# Side-chain replacements in a minibinder against the ATP synthase epsilon chain

The target was ATP synthase epsilon chain 1 from Pseudomonadota.

Target sequence: MAAITFHLDVVSAEKKLFSGRAESVQVSGSEGELGIHAGHTPLLTAITPGMVRIIKQHGEEEIIYLSGGMLEVQPSTVTVLTDTAIRGEDLDAAKAAEAKRQAEEQIRNQHGDIDFAQAASDLAKAIAQLRVIELTKKSR

Starting binder sequence: SAKRRIRRLFRRELRELQREMSGPGMPPPTAVPLDPSDEPDFDFSEFDGFDDENMTEEDFERYERLLKKLFRRLYRRYLRYYRQ

The two are predicted to dock like this:
Amino acid sequence: MAAITFHLDVVSAEKKLFSGRAESVQVSGSEGELGIHAGHTPLLTAITPGMVRIIKQHGEEEIIYLSGGMLEVQPSTVTVLTDTAIRGEDLDAAKAAEAKRQAEEQIRNQHGDIDFAQAASDLAKAIAQLRVIELTKKSR
Amino acid sequence: SAKRRIRRLFRRELRELQREMSGPGMPPPTAVPLDPSDEPDFDFSEFDGFDDENMTEEDFERYERLLKKLFRRLYRRYLRYYRQ
């Protein structure tokens, strides 16, 4: 119930996508979903392709697609570092669906381990983008 | 463009860090620093001083040094956890 906040930075290769006070942040970690609130025990973990859901100061929600990266939690500051970060409202549903189809086709037709790994990675990213689009629509 | 070069530098450093942390047979664990008073003095506002449309070669070198400083700090925290 307390509106206790912490400072959150979401930084991508192009810019600082979010910097401000947050009540909570939820991310897709390497071992599952992680929910971070003020006072969370310090940790550092990898992030898989997925979403970050931010509950800002005063309760407003923002959903962002991440291509992967790192999450660092400290007592008063949380940092998300990612290669690519796209706000859910900026994702292109048709483009994400096409990327998914292409990755699935590559997997079906693939005989080499390297090309399979790339296609699987592309598929995970496309699925994550489609999921973020869905969640962004529901938060309206 | 300057934005494309910045993206490549950032992506390269991030991937290198992730690769080092995911070495053969050693997936990254959830890290728990033992003492919050040892929090690094990294100031993310240092990245705000770059005009990503008009960067000189010296600006790129400084940006790369900042990236390496940031990612090395994260790597040291991973190593500390792993060695406990």

All structures and binding outcomes described here were computed, and none rests on a measured affinity.

## The first helix and the following loop

The first variant changed the binder's Q to M at position 18, A to P at 31 and V to I at 32. In helix 1, Q18 had hydrogen-bonded to the backbone of target G69 and rested on M70, while the two loop residues grazed the target's L43/L44 region. Predicted affinity was essentially unchanged, so the starting design remained the template, the best design so far. M18 kept only the packing, P31 met target T45, and I32 lay against target L44 with a hydrogen bond between their backbones. These gains may have offset the lost bond.

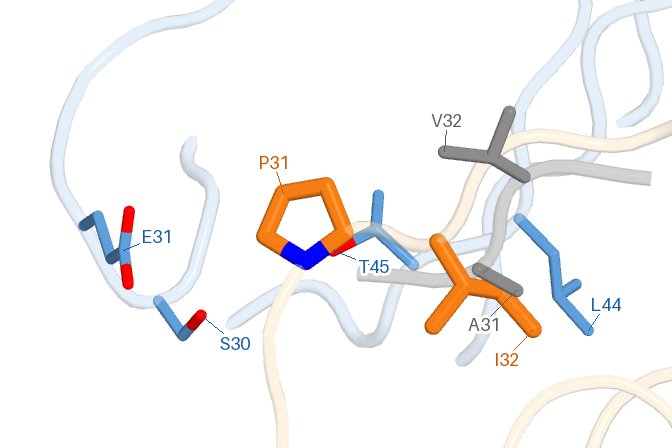
A to P at 31 and V to I at 32 are superposed near target L44 and T45, with old side chains gray, new ones orange and target residues blue. Throughout, dashed lines are the polar contacts of just the one model drawn; the discussion ignores those that don't recur across predictions.

The next variant carried F to Y at position 10, T to Y at 30 and F to L at 71. Binder F10 had covered target S12 and A13, T30 had brushed target L44 and T45, and F71, in helix 3, had leaned on target L81. The modelled interaction got weaker. No reliable placement emerged, leaving the responsible replacement unidentified.

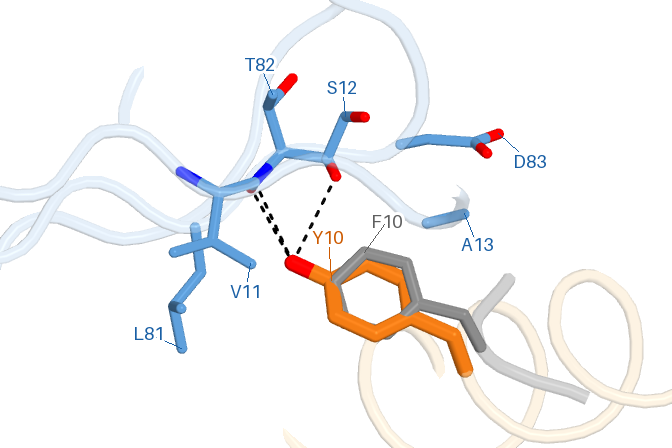
F to Y at position 10 is shown near target S12, A13 and T82.

## Helices 2 and 3 and neighbouring contacts

Helix 3 received L to P at position 74, R to I at 77 and Y to H at 78. Binder L74 had contacted target L44 and E72, R77 had formed a salt bridge with that glutamate, and Y78 had rested on the leucine. The set was predicted to weaken binding, and the binder's position became uncertain. Proline may have disrupted the helix, and isoleucine could not supply arginine's charge.

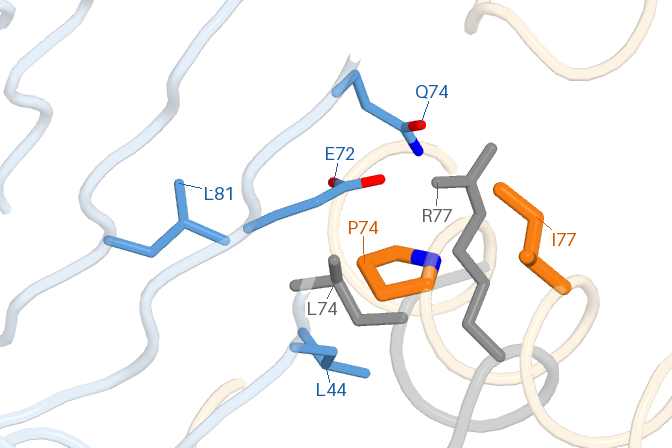
L to P at 74 and R to I at 77 appear beside target L44 and E72.

Another variant combined P to R at position 29, E to I at 39 and F to E at 44. The two loop residues had no lasting contacts, whereas binder F44, in helix 2, lay on target V11 and T79. Predicted affinity was lower, with no dependable arrangement of the chains. Putting a charge against this largely nonpolar strand surface was a plausible cause.

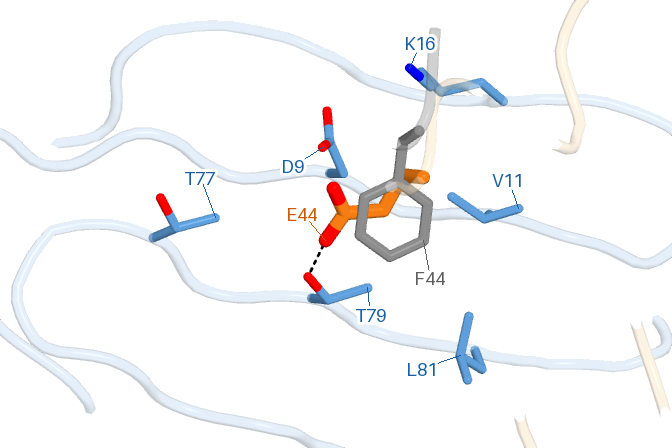
F to E at position 44 is shown with target V11, K16 and T79.

F to Y at position 10 was then joined by R to P at 11 and P to N at 33. Besides F10's contact with target S12 and A13, the template had a salt bridge from R11 to target D83 and a faint contact from P33 to target P42 and L43. This variant was predicted to weaken binding and could not be placed securely. Proline removed the bridging charge and probably distorted helix 1.

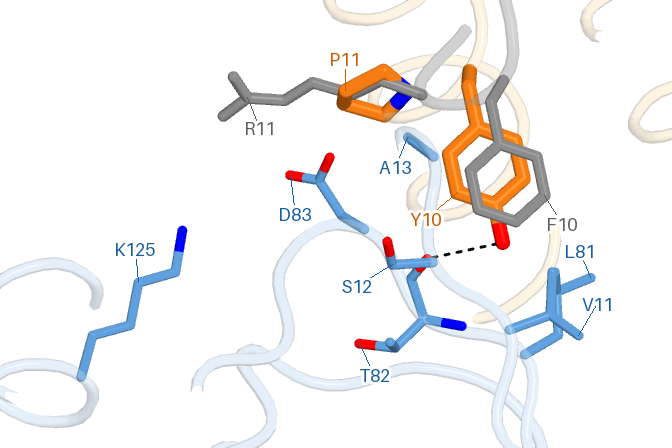
F to Y at 10 and R to P at 11 are drawn near target A13 and D83.

The replacements F to S at position 10, R to Y at 11 and F to K at 44 involved the residues facing target S12/A13, D83 and V11/T79, respectively. The modelled interaction weakened, and the complex was poorly defined. Giving up both phenyl rings and a cationic partner for the aspartate probably removed too much support.

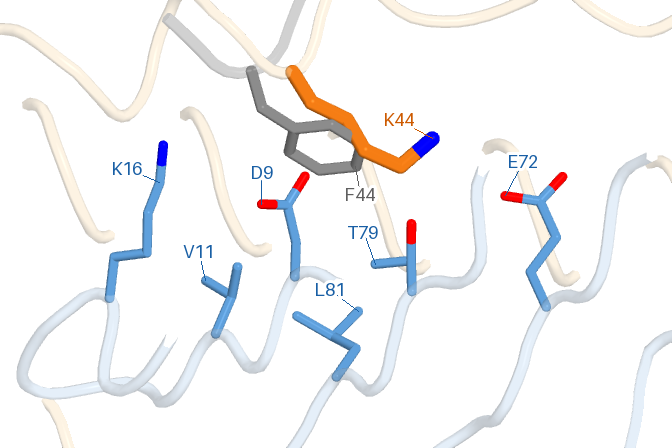
F to K at position 44 is shown among target D9, V11 and T79.

## The loop and helix 1

One variant was confined to the loop, with T to N at position 30, V to I at 32 and E to L at 39. Binder T30 and V32 had only skimmed target residues 43 to 45, and E39 had no steady partner. Predicted affinity fell, and no trustworthy binding geometry was found. Such sparse contacts did not explain the result.

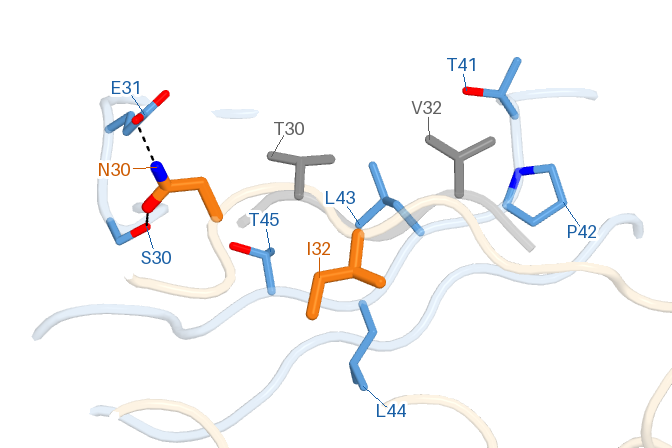
T to N at 30 and V to I at 32 appear along target L43, L44 and T45.

Next came F to A at position 10, L to A at 14 and P to F at 33. Binder F10 had faced target S12 and A13, L14 had sat against target T82 and D83, and P33 had lightly met target P42 and L43. Binding was predicted to weaken, with the docking left unresolved. The alanines were probably too small to fill the space between helix 1 and the target.

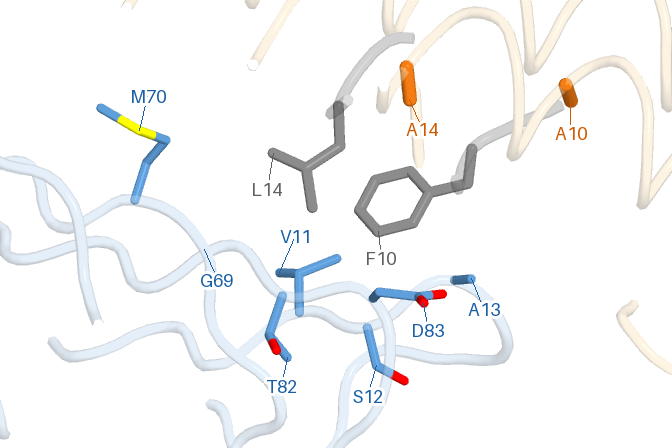
F to A at 10 and L to A at 14 are overlaid near target A13, T82 and D83.

A further variant introduced I to L at position 6, L to F at 14 and L to Y at 74. Binder I6 had grazed target A13, L14 had met target T82 and D83, and L74 had met target L44 and E72. Predicted affinity was much higher, and all three replacements passed into a new template. L6 had no persistent contact, but F14 additionally reached target G69 and L81, while Y74 added target L81 and a hydrogen bond to E72. Binder K3 bonded to the backbone of target A13 and E14, although Q18 lost its bond to target G69. The larger rings probably filled the interface better, but neither was tested alone.

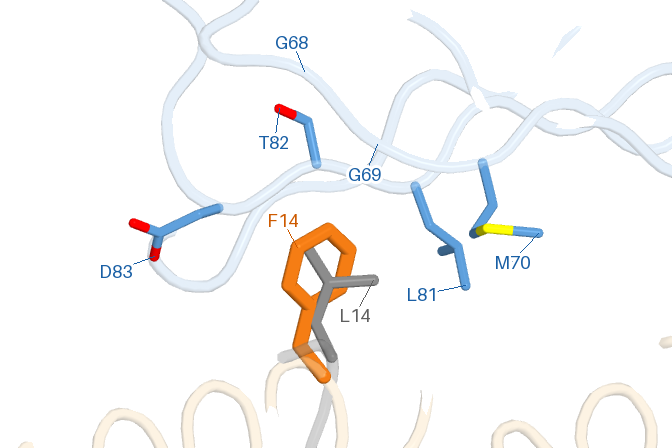
L to F at position 14 is shown with target G69, L81, T82 and D83.

## Contacts with the target's strands and adjoining loops

This template received D to N at position 41, F to N at 44 and Y to K at 74. Binder D41 had hydrogen-bonded to target T77. F44 had covered target D9, V11 and T79, with a backbone bond to K16, and Y74 had spanned target L44, E72 and L81. The modelled interaction became much weaker and lacked a credible orientation. Lysine might have paired with target E72, but apparently that could not compensate for losing two aromatic surfaces.

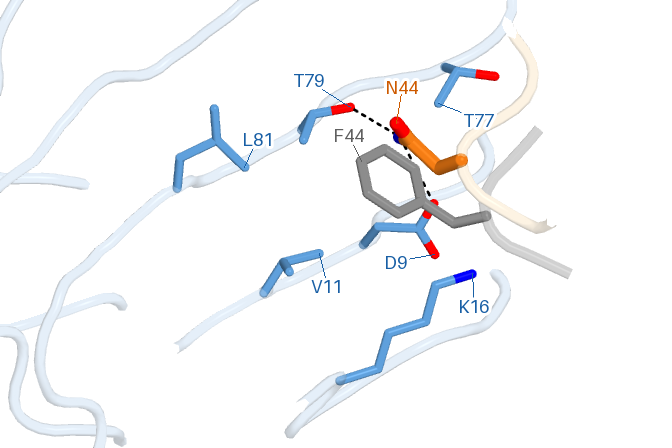
F to N at position 44 is drawn beside target D9, V11 and T79.

The following variant had F to Q at position 14, F to E at 47 and L to V at 70. Binder F14 had occupied the patch around target G69 and T82, F47 had brushed target K16, and L70 had rested on target L81. Predicted affinity dropped sharply, and no binding mode was well supported. Each replacement reduced nonpolar surface, which probably loosened the packing.

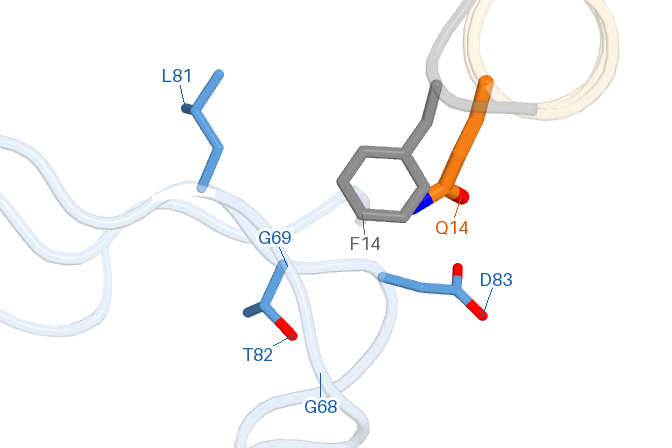
F to Q at position 14 is overlaid near target G69, L81 and T82.

In the loop, P to D at position 29, A to L at 31 and P to F at 36 were combined. The backbone of binder P29 had bonded to target S30, A31 had skimmed target residues 43 to 45, and P36 had nestled against target P42 and P75. The combination was predicted to weaken binding greatly, leaving the binder without a clear position. Losing both prolines may have relaxed a loop shape that suited the target.

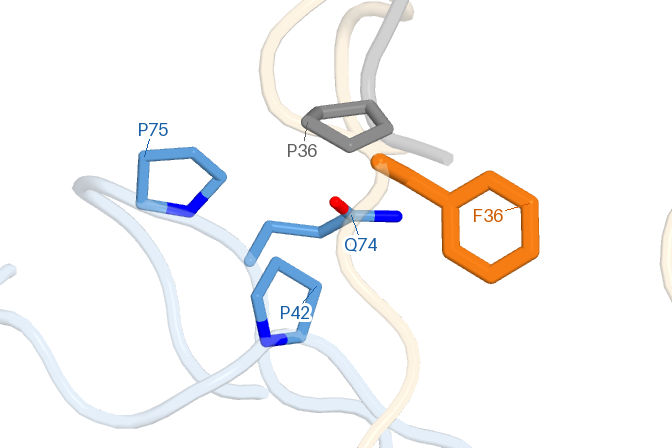
P to F at position 36 is superposed near target P42 and P75.

## Helix 1 and the loop contacts

K to N at position 3 accompanied F to Y at 10 and T to Y at 30. Binder K3 had bonded to the backbone of target A13 and E14, F10 had covered target S12 and A13, and T30 had lightly touched target E31, L44 and T45. The modelled interaction got weaker. N3 made no stable contact, although Y10 hydrogen-bonded to the backbone of target V11 and T82, and Y30 rested on target E31. Binder L17 also left target M70. The new hydrogen bonds perhaps failed to repay these losses and the cost of shedding water.

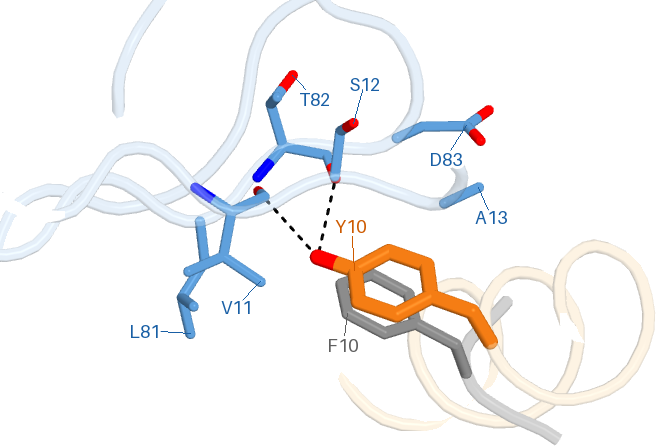
F to Y at position 10 appears with target V11, A13 and T82.

Three loop replacements followed: P to Q at position 29, L to S at 34 and F to K at 50. Binder P29 had bonded to target S30, L34 had paired backbones with target P42 while touching L43, L44 and E72, and F50 had covered target residues 13 to 15. Predicted affinity stayed about level, and the template was kept. The binder shifted, with Q29 meeting target T45, S34 retaining only faint contacts and K50 pairing backbones with target L17. This rearrangement may have compensated for the lost packing.

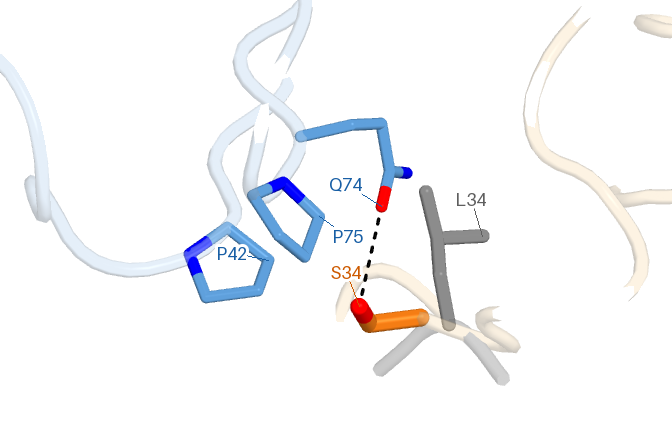
L to S at position 34 is overlaid beside target P42, Q74 and P75.

Another variant made F to I at position 10, D to L at 41 and F to H at 44. These binder residues had respectively covered target S12/A13, bonded to T77 and lain across D9, V11 and T79. A large weakening of binding was predicted, and the placement was unreliable. Leucine could not keep the side-chain hydrogen bond, and histidine, though aromatic, may have been too polar for position 44.

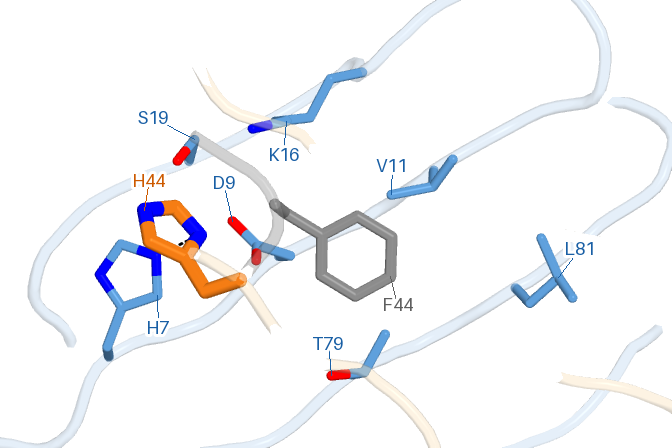
F to H at position 44 is shown near target D9, V11 and T79.

A to P at position 31 and V to I at 32 returned, now with F to L at 50. Binder A31 had grazed target residues 43 to 45, V32 had paired backbones with target L44, and F50 had covered target residues 13 to 15. The modelled interaction hardly changed, and the template stood. P31 met target E31 and T45, I32 added packing on target L44, and binder E39 bonded to target S76. These gains seemed to balance L50's reduced contact and the loss of binder K3's hydrogen bonds.

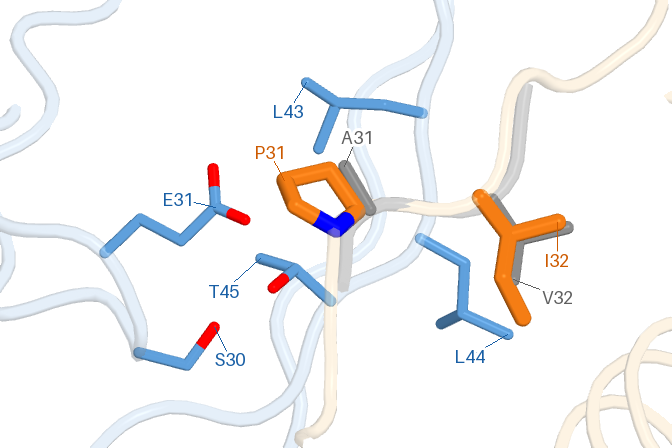
A to P at 31 and V to I at 32 are drawn with target E31, L44 and T45.

F to I at position 10 was next combined with L to V at 34 and F to L at 50. The template's F10 and F50 had shared the target's 12 to 15 loop, while L34 had touched target residues 42 to 44 and E72. Predicted affinity was lower. I10 preserved the old contacts, but V34 no longer reached target E72, and L50 only brushed target S19. Several small losses may have accumulated, although serine at 34 and leucine at 50 had each been tolerated in other combinations.

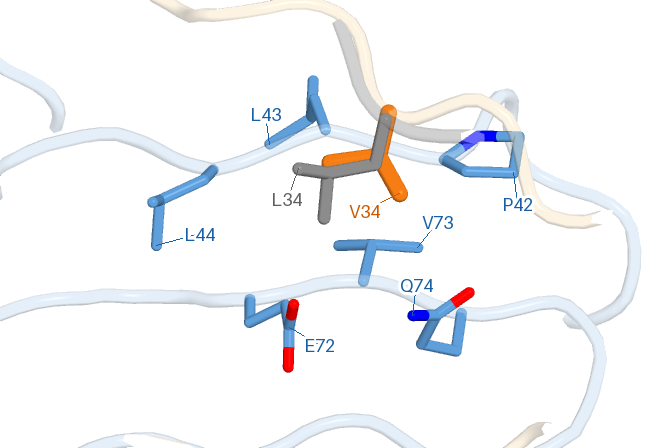
L to V at position 34 appears beside target P42, L43, L44 and E72.

F to I at position 10 was also tried with F to L at 14 and V to I at 32. Binder F10 had covered target S12 and A13, F14 had spanned target G69 and residues 81 to 83, and V32 had paired backbones with target L44. This set was predicted to strengthen binding and became the template. I10 reached target T82 and D83 while keeping A13, L14 lay on target G69 and M70, and I32 packed against target L44. Binder F47 and Y74 gained target V11 and M70, respectively, while K3 lost its hydrogen bonds. The smaller side chains may have let helix 1 settle more snugly, showing that position 14 did not require a ring.

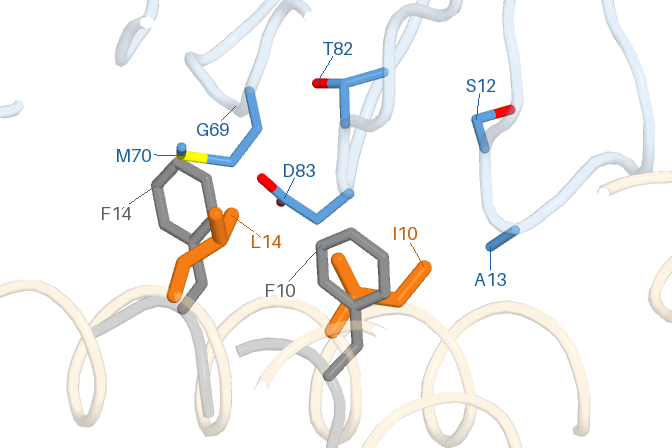
F to I at 10 and F to L at 14 are superposed near target A13, G69, M70 and T82.

## The assembled interface

That variant was the best overall, with a confidently modelled interface and much higher predicted affinity than the starting design. It retained I to L at position 6, F to I at 10, V to I at 32 and L to Y at 74, while position 14 had returned to leucine.

Final binder sequence: SAKRRLRRLIRRELRELQREMSGPGMPPPTAIPLDPSDEPDFDFSEFDGFDDENMTEEDFERYERLLKKLFRRYYRRYLRYYRQ

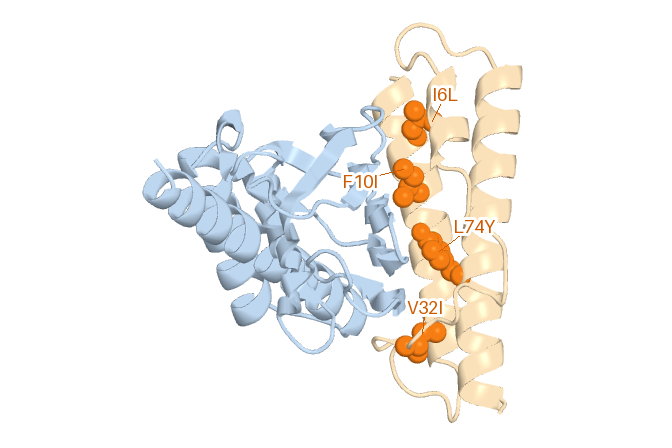
The final complex is shown with the target pale blue, the binder pale orange and side chains differing from the start as orange spheres.

The predictions favored nonpolar packing across the target's strands, although every replacement was judged in combination with others. On helix 1, they favored isoleucine at 10 against target A13, T82 and D83, paired with leucine at 14 against G69 and M70. On helix 2, phenylalanine at 44 lay on target T79. On helix 3, L70 and F71 covered target L81, while tyrosines at 74 and 78 covered L44 and M70.

The preferred loop paired the backbones of I32 and L34 with target L44 and P42, and set P36 against target P42 and P75. Complementary charges accompanied this packing, with binder R7, R11, D48 and R73 bridging to target E14, D83, K16 and E72, respectively. The predictions disfavored combinations containing polar or charged residues at 44, alanine or glutamine at 14, or proline within a contacting helix. Extra hydrogen bonds did not by themselves ensure higher predicted affinity.